The target is a bacterial protein containing a heavy-metal-associated domain, and the sequence here may cover only that domain.

Target sequence: MYMTTINISNMKCNGCVTNAKKALEDLPGLESVEVDLQQANAVLTGNFNLDDALQRLTEAGYPAERAD

The binder is a nanobody, numbered sequentially along its chain.

Starting sequence: QVQLVESGGGLVRTGGSLRLSCAASGSDLSDLVFKWYRQAPGLQREWIATINPYGGTAYASSVEGRFTGSRENEETVYLYLNNLEPEDTAVYYCEVVDLDTKESYWGQGTQVTVSS

This is the structural model for those sequences.
Amino acid sequence: MYMTTINISNMKCNGCVTNAKKALEDLPGLESVEVDLQQANAVLTGNFNLDDALQRLTEAGYPAERAD
Amino acid sequence: QVQLVESGGGLVRTGGSLRLSCAASGSDLSDLVFKWYRQAPGLQREWIATINPYGGTAYASSVEGRFTGSRENEETVYLYLNNLEPEDTAVYYCEVVDLDTKESYWGQGTQVTVSS
Repeated sequence: MYMTTINISNMKCNGCVTNAKKALEDLPGLESVEVDLQQANAVLTGNFNLDDALQRLTEAGYPAERAD
Repeated sequence: QVQLVESGGGLVRTGGSLRLSCAASGSDLSDLVFKWYRQAPGLQREWIATINPYGGTAYASSVEGRFTGSRENEETVYLYLNNLEPEDTAVYYCEVVDLDTKESYWGQGTQVTVSS
């Protein structure tokens, strides 16, 4: 099980957080998503394809990248 | 049900500009994600831009900096195509996704042709 922090753009409110989570809802191996709206990041937990997660968020209108 | 109408395609010379529009109609139009795709002859359909329900935008690297999406209102989005190149020739499609139901709806496409 891995924890991965990513940066997510375009999240301005709780509605954006909800929609970003919906974009990841069907990602295989994802177990949890914890979003920090103020810091514009999220912690993803599970055994999933990170590039797929980033692409899903980006194509949903929330550009996302690995935070290191 | 949601119906989509794309418009604004046409023939332009290299370096030209076009504005595409995607207008949605039907029942409940809240929380819709508008996405733009294109399909050149013999190639797979390619995602190029998204306008989320709150007006935020994202772009594929192939068009970033040249194409700009904007949301006119809950029902209508535009895609501004600038500095067009022959490689941008394709049928451009709008998709609308309802995030609650995961249903998606597609328009019929609008042809963009860029001549050298």

The site spans two target helices and their adjoining loops. One side carries Cys13, Gly15, Cys16, Asn19 and Lys22, and the other runs from Thr58 to Pro63, with Asn10 nearby. The nanobody meets it mainly through its CDR2 and CDR3 loops.

Every structure and outcome here is a computed prediction, and none comes from an assay. Each step edits the best design so far, called the parent sequence.

## Step 1: Position 50

What does asparagine in place of the binder's Thr50 do? The variant underperforms in silico. This CDR2 threonine hydrogen-bonds to the backbone of target Glu59 and rests against Glu59, Ala60 and Gly61. The variant has no reliable pose, but asparagine's longer, unbranched reach may spoil that fit.

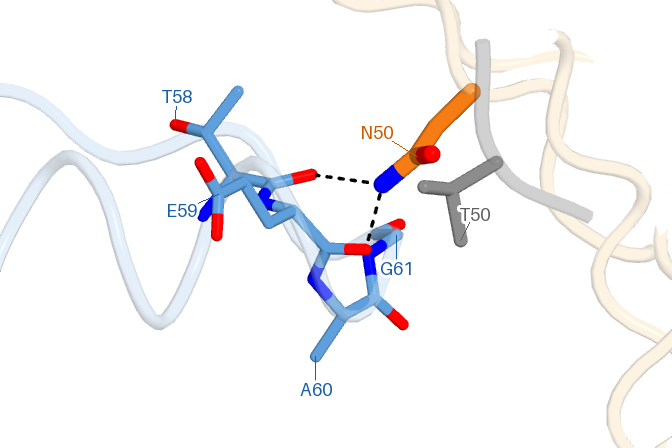
Asparagine in place of Thr50 near target Thr58 to Gly61, with the old side chain gray, the new one orange and target residues blue. Each close-up shows one of several predicted models, with close polar atoms joined by dashes; the text goes by what most predictions agree on, which may be fewer bonds.

## Step 2: Position 52

How does tyrosine in place of Asn52, also in CDR2, fare? It gives a poorer predicted binder. Asparagine bonds to the backbone of target Gly61 and touches Tyr62. A large ring may not fit there, although the model cannot place the variant with confidence.

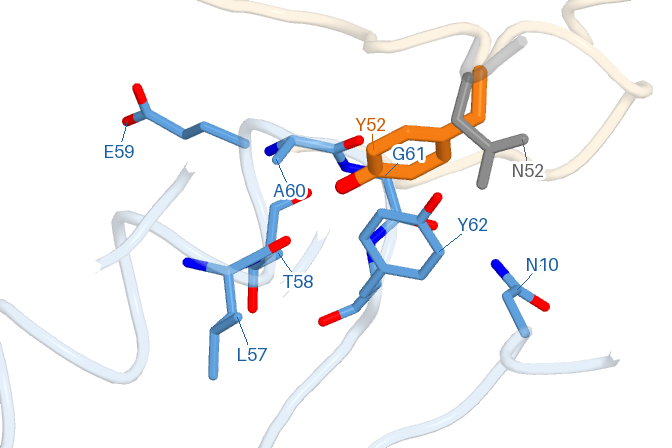
Tyrosine in place of Asn52, laid onto the parent's pose near target Asn10, Gly61 and Tyr62.

## Step 3: Position 54

What about aspartate in place of CDR2's Tyr54? The variant is less likely to bind, by the model. The tyrosine covers target Cys13, Gly15 and Cys16, a patch that a short, charged side chain probably suits poorly. No dependable pose emerges.

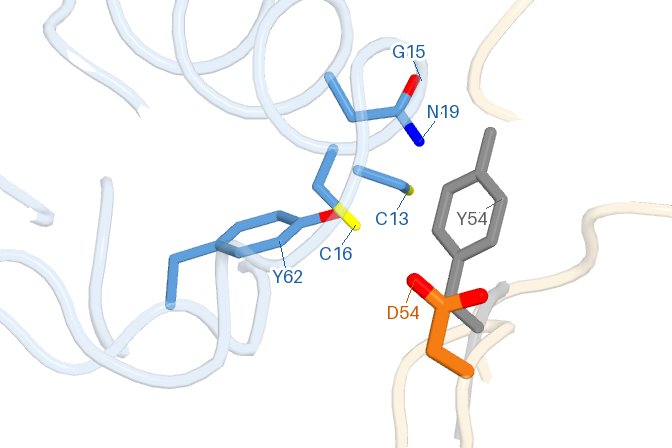
Aspartate in place of Tyr54 near target Cys13, Gly15 and Cys16.

## Step 4: Position 52

Does arginine in place of Asn52 help? No, it underperforms in silico. The new contacts are uncertain, but arginine, like tyrosine, is much larger than the asparagine beside target Gly61, which suggests limited room.

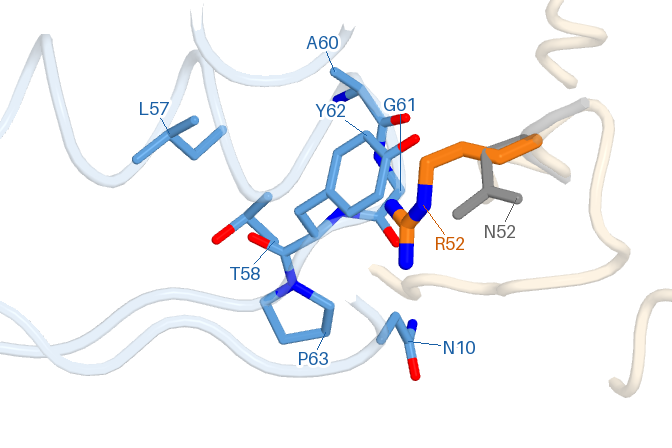
Arginine in place of Asn52, overlaid on the parent's pose near target Asn10 and Gly61 to Pro63.

## Step 5: Position 100

What follows from proline in place of Asp100 in CDR3? The result is a poorer predicted binder. Aspartate forms a salt bridge with target Lys22. Proline cannot, and it also constrains the backbone. With the pose unresolved, either effect could be responsible.

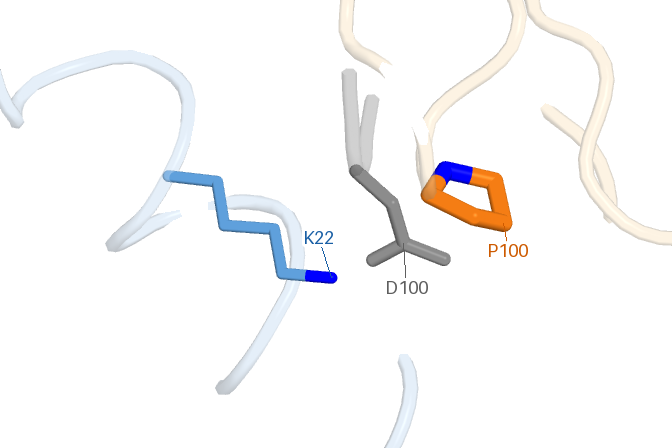
Proline in place of Asp100, laid onto the parent's pose beside target Lys22.

## Step 6: Position 99

How does arginine in place of CDR3's Leu99 compare? By the model, it is less likely to bind. Leucine lies against target Asn19. Arginine may bring an unwelcome positive charge near target Lys22, though there is no trustworthy pose to check.

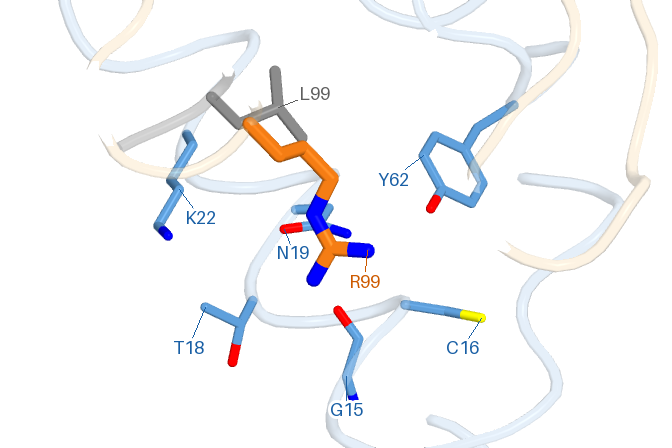
Arginine in place of Leu99, overlaid on the parent's pose near target Asn19 and Lys22.

## Step 7: Position 50

And isoleucine in place of Thr50? This variant underperforms in silico, with no settled pose. Isoleucine keeps threonine's branching but lacks a hydroxyl to bond with target Glu59. Together with the asparagine result, this suggests that both compact shape and hydrogen bonding matter.

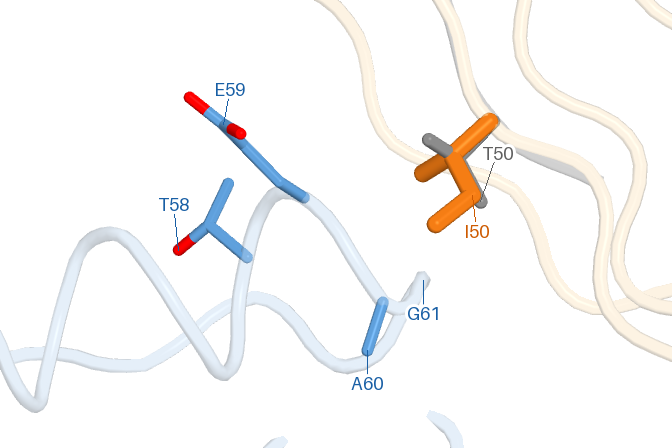
Isoleucine in place of Thr50, laid onto the parent's pose near target Thr58 to Gly61.

## Step 8: Position 35

What does histidine in place of Lys35 in CDR1 do? It makes a poorer predicted binder. Lysine only grazes target Glu59, and the variant's placement is uncertain, so the contacts do not explain the drop.

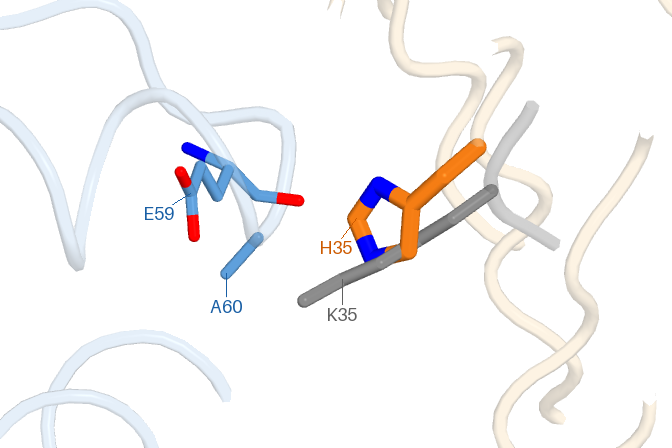
Histidine in place of Lys35 near target Glu59 and Ala60.

## Step 9: Positions 54, 56 and 99

What happens with glutamate in place of Tyr54, isoleucine in place of Gly56 and glycine in place of Leu99? The combination is less likely to bind, by the model. It removes the ring over the target's cysteines and the side chain against target Asn19, and adds bulk where CDR2 skims target Asn10 and Gly61. No clear pose results, and no single edit can be blamed.

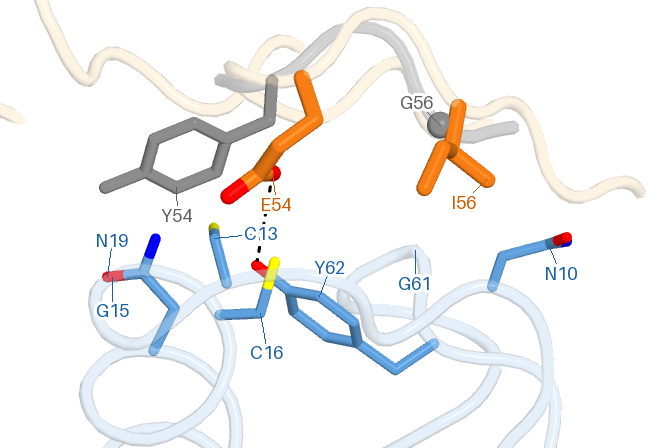
Glutamate in place of Tyr54 and isoleucine in place of Gly56 near target Asn10, Cys13, Cys16 and Gly61.

## Step 10: Position 99

How does methionine in place of Leu99 fare? It outperforms the parent sequence in silico. Where leucine touches target Asn19, methionine lies against Lys22 and Ala23, further along the helix. A flexible, uncharged chain plausibly suits alanine and the hydrocarbon stem of lysine. Met99 is carried forward.

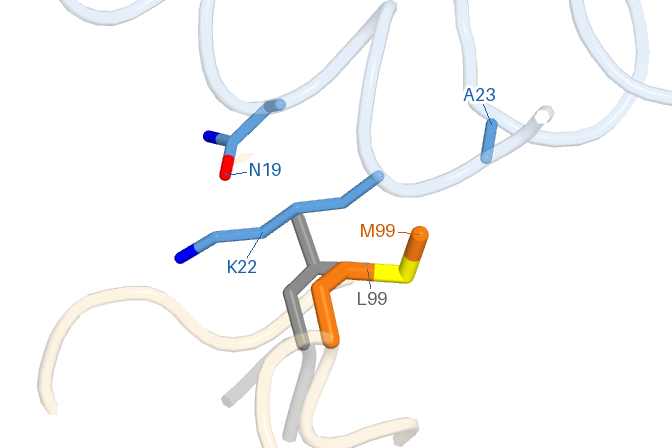
Methionine in place of Leu99 near target Asn19, Lys22 and Ala23.

## Step 11: Positions 53, 54 and 58

What comes of aspartate in place of Pro53, arginine in place of Tyr54 and valine in place of Ala58, all in CDR2? The variant is a far poorer predicted binder. In the parent sequence, proline brushes target Asn19, tyrosine covers the cysteines, and alanine sits against target Thr58, Gly61 and Pro63. New charges or extra bulk could disturb these contacts, but the pose is uncertain and the edits cannot be separated.

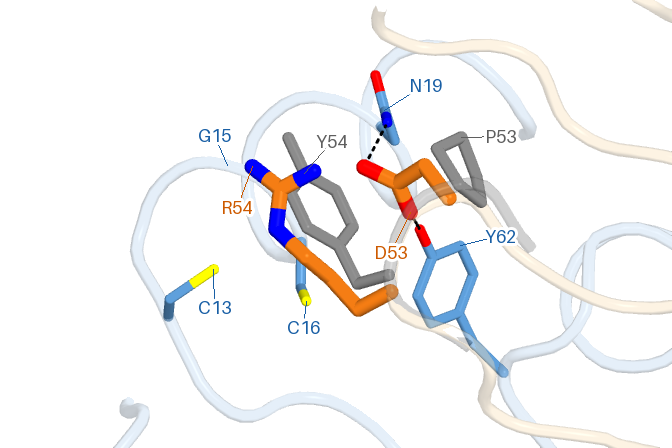
Arginine in place of Tyr54 and aspartate in place of Pro53 near target Cys13, Cys16 and Asn19.

## Step 12: Position 102

What does glutamine in place of CDR3's Lys102 do? It underperforms in silico. Lysine leans on target Lys22, hydrogen-bonds to its backbone and forms a salt bridge with target Glu25. Neutral glutamine cannot keep that bridge, a possible cost here, though its own contacts are unresolved.

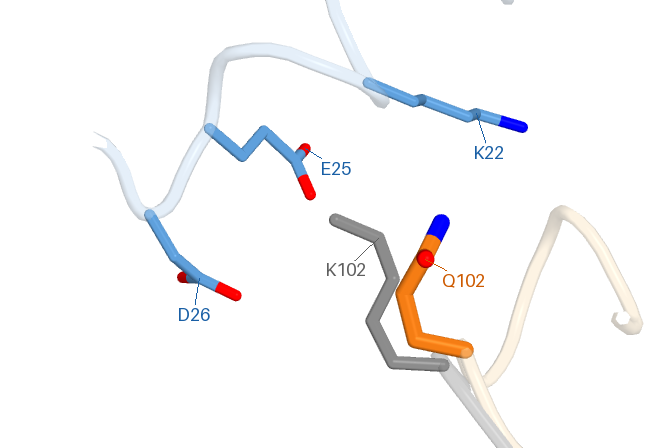
Glutamine in place of Lys102, overlaid on the parent's pose near target Lys22, Glu25 and Asp26.

## Step 13: Position 58

And threonine in place of Ala58? The variant is far less likely to bind, by the model, which finds no convincing pose. A branched side chain may be hard to accommodate against target Thr58, Gly61 and Pro63 as this parent sequence sits.

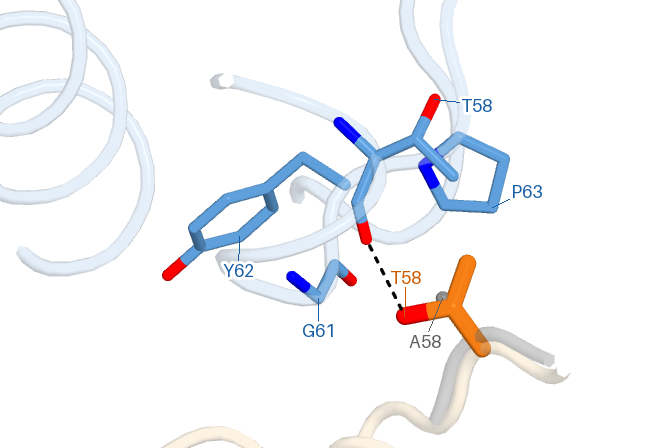
Threonine in place of the binder's Ala58 near target Thr58, Gly61 and Pro63.

## Step 14: Positions 58, 99 and 102

What happens with threonine in place of Ala58, leucine in place of Met99 and glutamine in place of Lys102 together? The combination is a better predicted binder, although two of these edits each underperform alone.

The pose shifts. The binder's Thr58 hydrogen-bonds to the backbone of target Thr58 and keeps contact with Pro63. Position 99 moves from target Lys22 and Ala23 to Gly15, Cys16 and Asn19. Gln102 gives up lysine's bonds to target Lys22 and Glu25, bonding instead to the Gly15 backbone and touching Thr18 and Asn19.

Elsewhere, the binder's framework Trp47 gains a hydrogen bond to the target's Glu59 backbone, while Thr50 stops packing against that residue. The binder's Asn52 trades target Tyr62 for Asn10, and Tyr54 trades target Gly15 for Lys12. The edits seem to depend on one another in this new arrangement, so none earns the credit alone. All three are carried forward.

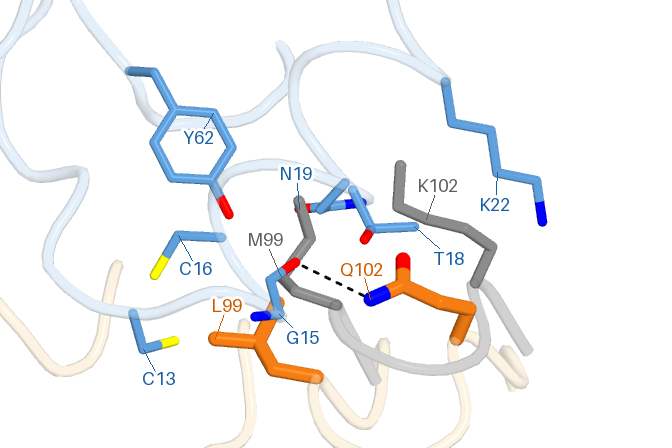
Glutamine in place of Lys102 and leucine in place of Met99 near target Gly15, Cys16, Thr18 and Asn19, with the old binder laid onto the new pose.

## Step 15: Position 52

How does valine in place of Asn52 compare? It far outperforms the parent sequence in silico. Asparagine touches target Asn10 and bonds to the Gly61 backbone. Valine loses that bond but nestles against both residues, and the binder's Gly56 backbone gains a hydrogen bond to target Asn10. Given the tyrosine and arginine results, compact packing seems to matter more here than polarity. Val52 is kept.

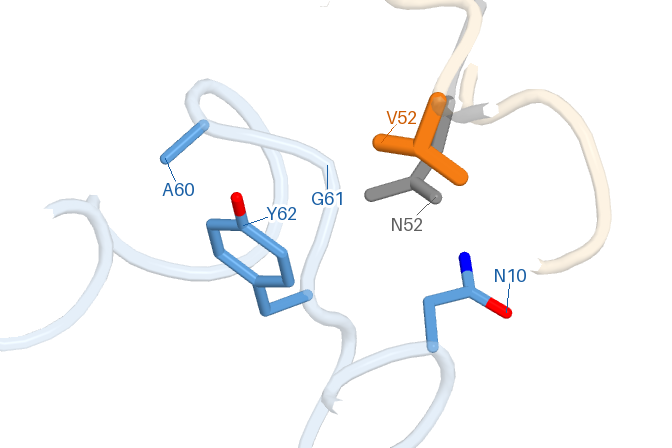
Valine in place of Asn52 near target Asn10, Ala60, Gly61 and Tyr62.

## Step 16: Positions 52, 54 and 99

What about histidine in place of Val52, leucine in place of Tyr54 and tryptophan in place of Leu99? The variant is a far poorer predicted binder, with no reliable pose. Rings may crowd the spots valine fills by target Asn10 and Gly61 and leucine fills by Gly15, Cys16 and Asn19. Position 54 also loses its ring against target Lys12 and the cysteines. Which edit matters most is unknown.

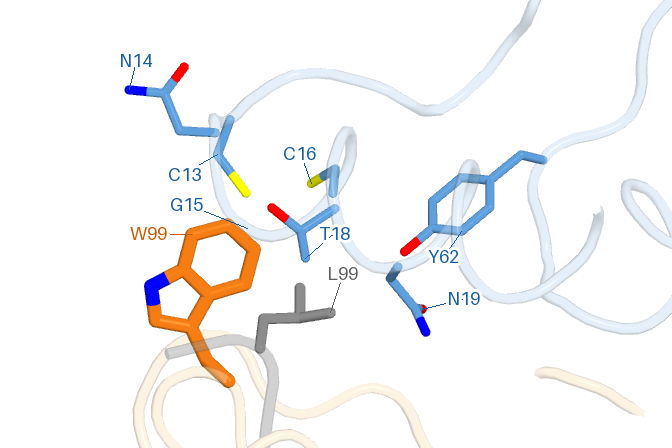
Tryptophan in place of Leu99, laid onto the parent's pose near target Gly15, Cys16 and Asn19.

## The resulting design

The best design overall comes from step 15. It differs from the start by Val52, Thr58 and Gln102, and is a far better predicted binder with a confidently modelled interface.

Final sequence: QVQLVESGGGLVRTGGSLRLSCAASGSDLSDLVFKWYRQAPGLQREWIATIVPYGGTTYASSVEGRFTGSRENEETVYLYLNNLEPEDTAVYYCEVVDLDTQESYWGQGTQVTVSS

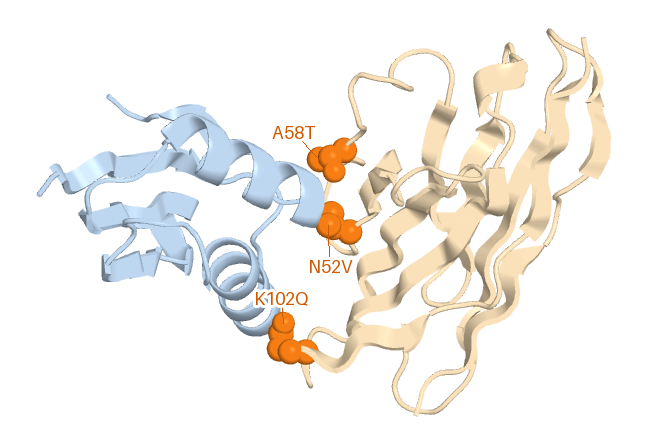
The final complex, with the target pale blue, the binder pale orange and side chains that differ from the start as orange spheres.

## What this target wants

The predictions favor hydrogen bonds to the target's exposed backbone. The binder's Trp47 and Thr50 reach target Glu59, its Thr58 reaches target Thr58, and its Gln102 reaches target Gly15. Threonine at 58 and glutamine at 102 are favored only as a pair alongside Leu99.

Around these bonds, the model favors close, uncharged packing: compact valine at binder position 52 against target Asn10 and Gly61, tyrosine at 54 over the cysteines, and a medium-sized hydrophobic residue at 99 against the helix. The binder's Gly56 adds a backbone bond to target Asn10.

The predictions argue against large side chains at binder position 52, charge at 54 or 99, and replacing Thr50 with asparagine or isoleucine. They also caution against discarding an edit on one result, since its value can change with its neighbors and the pose.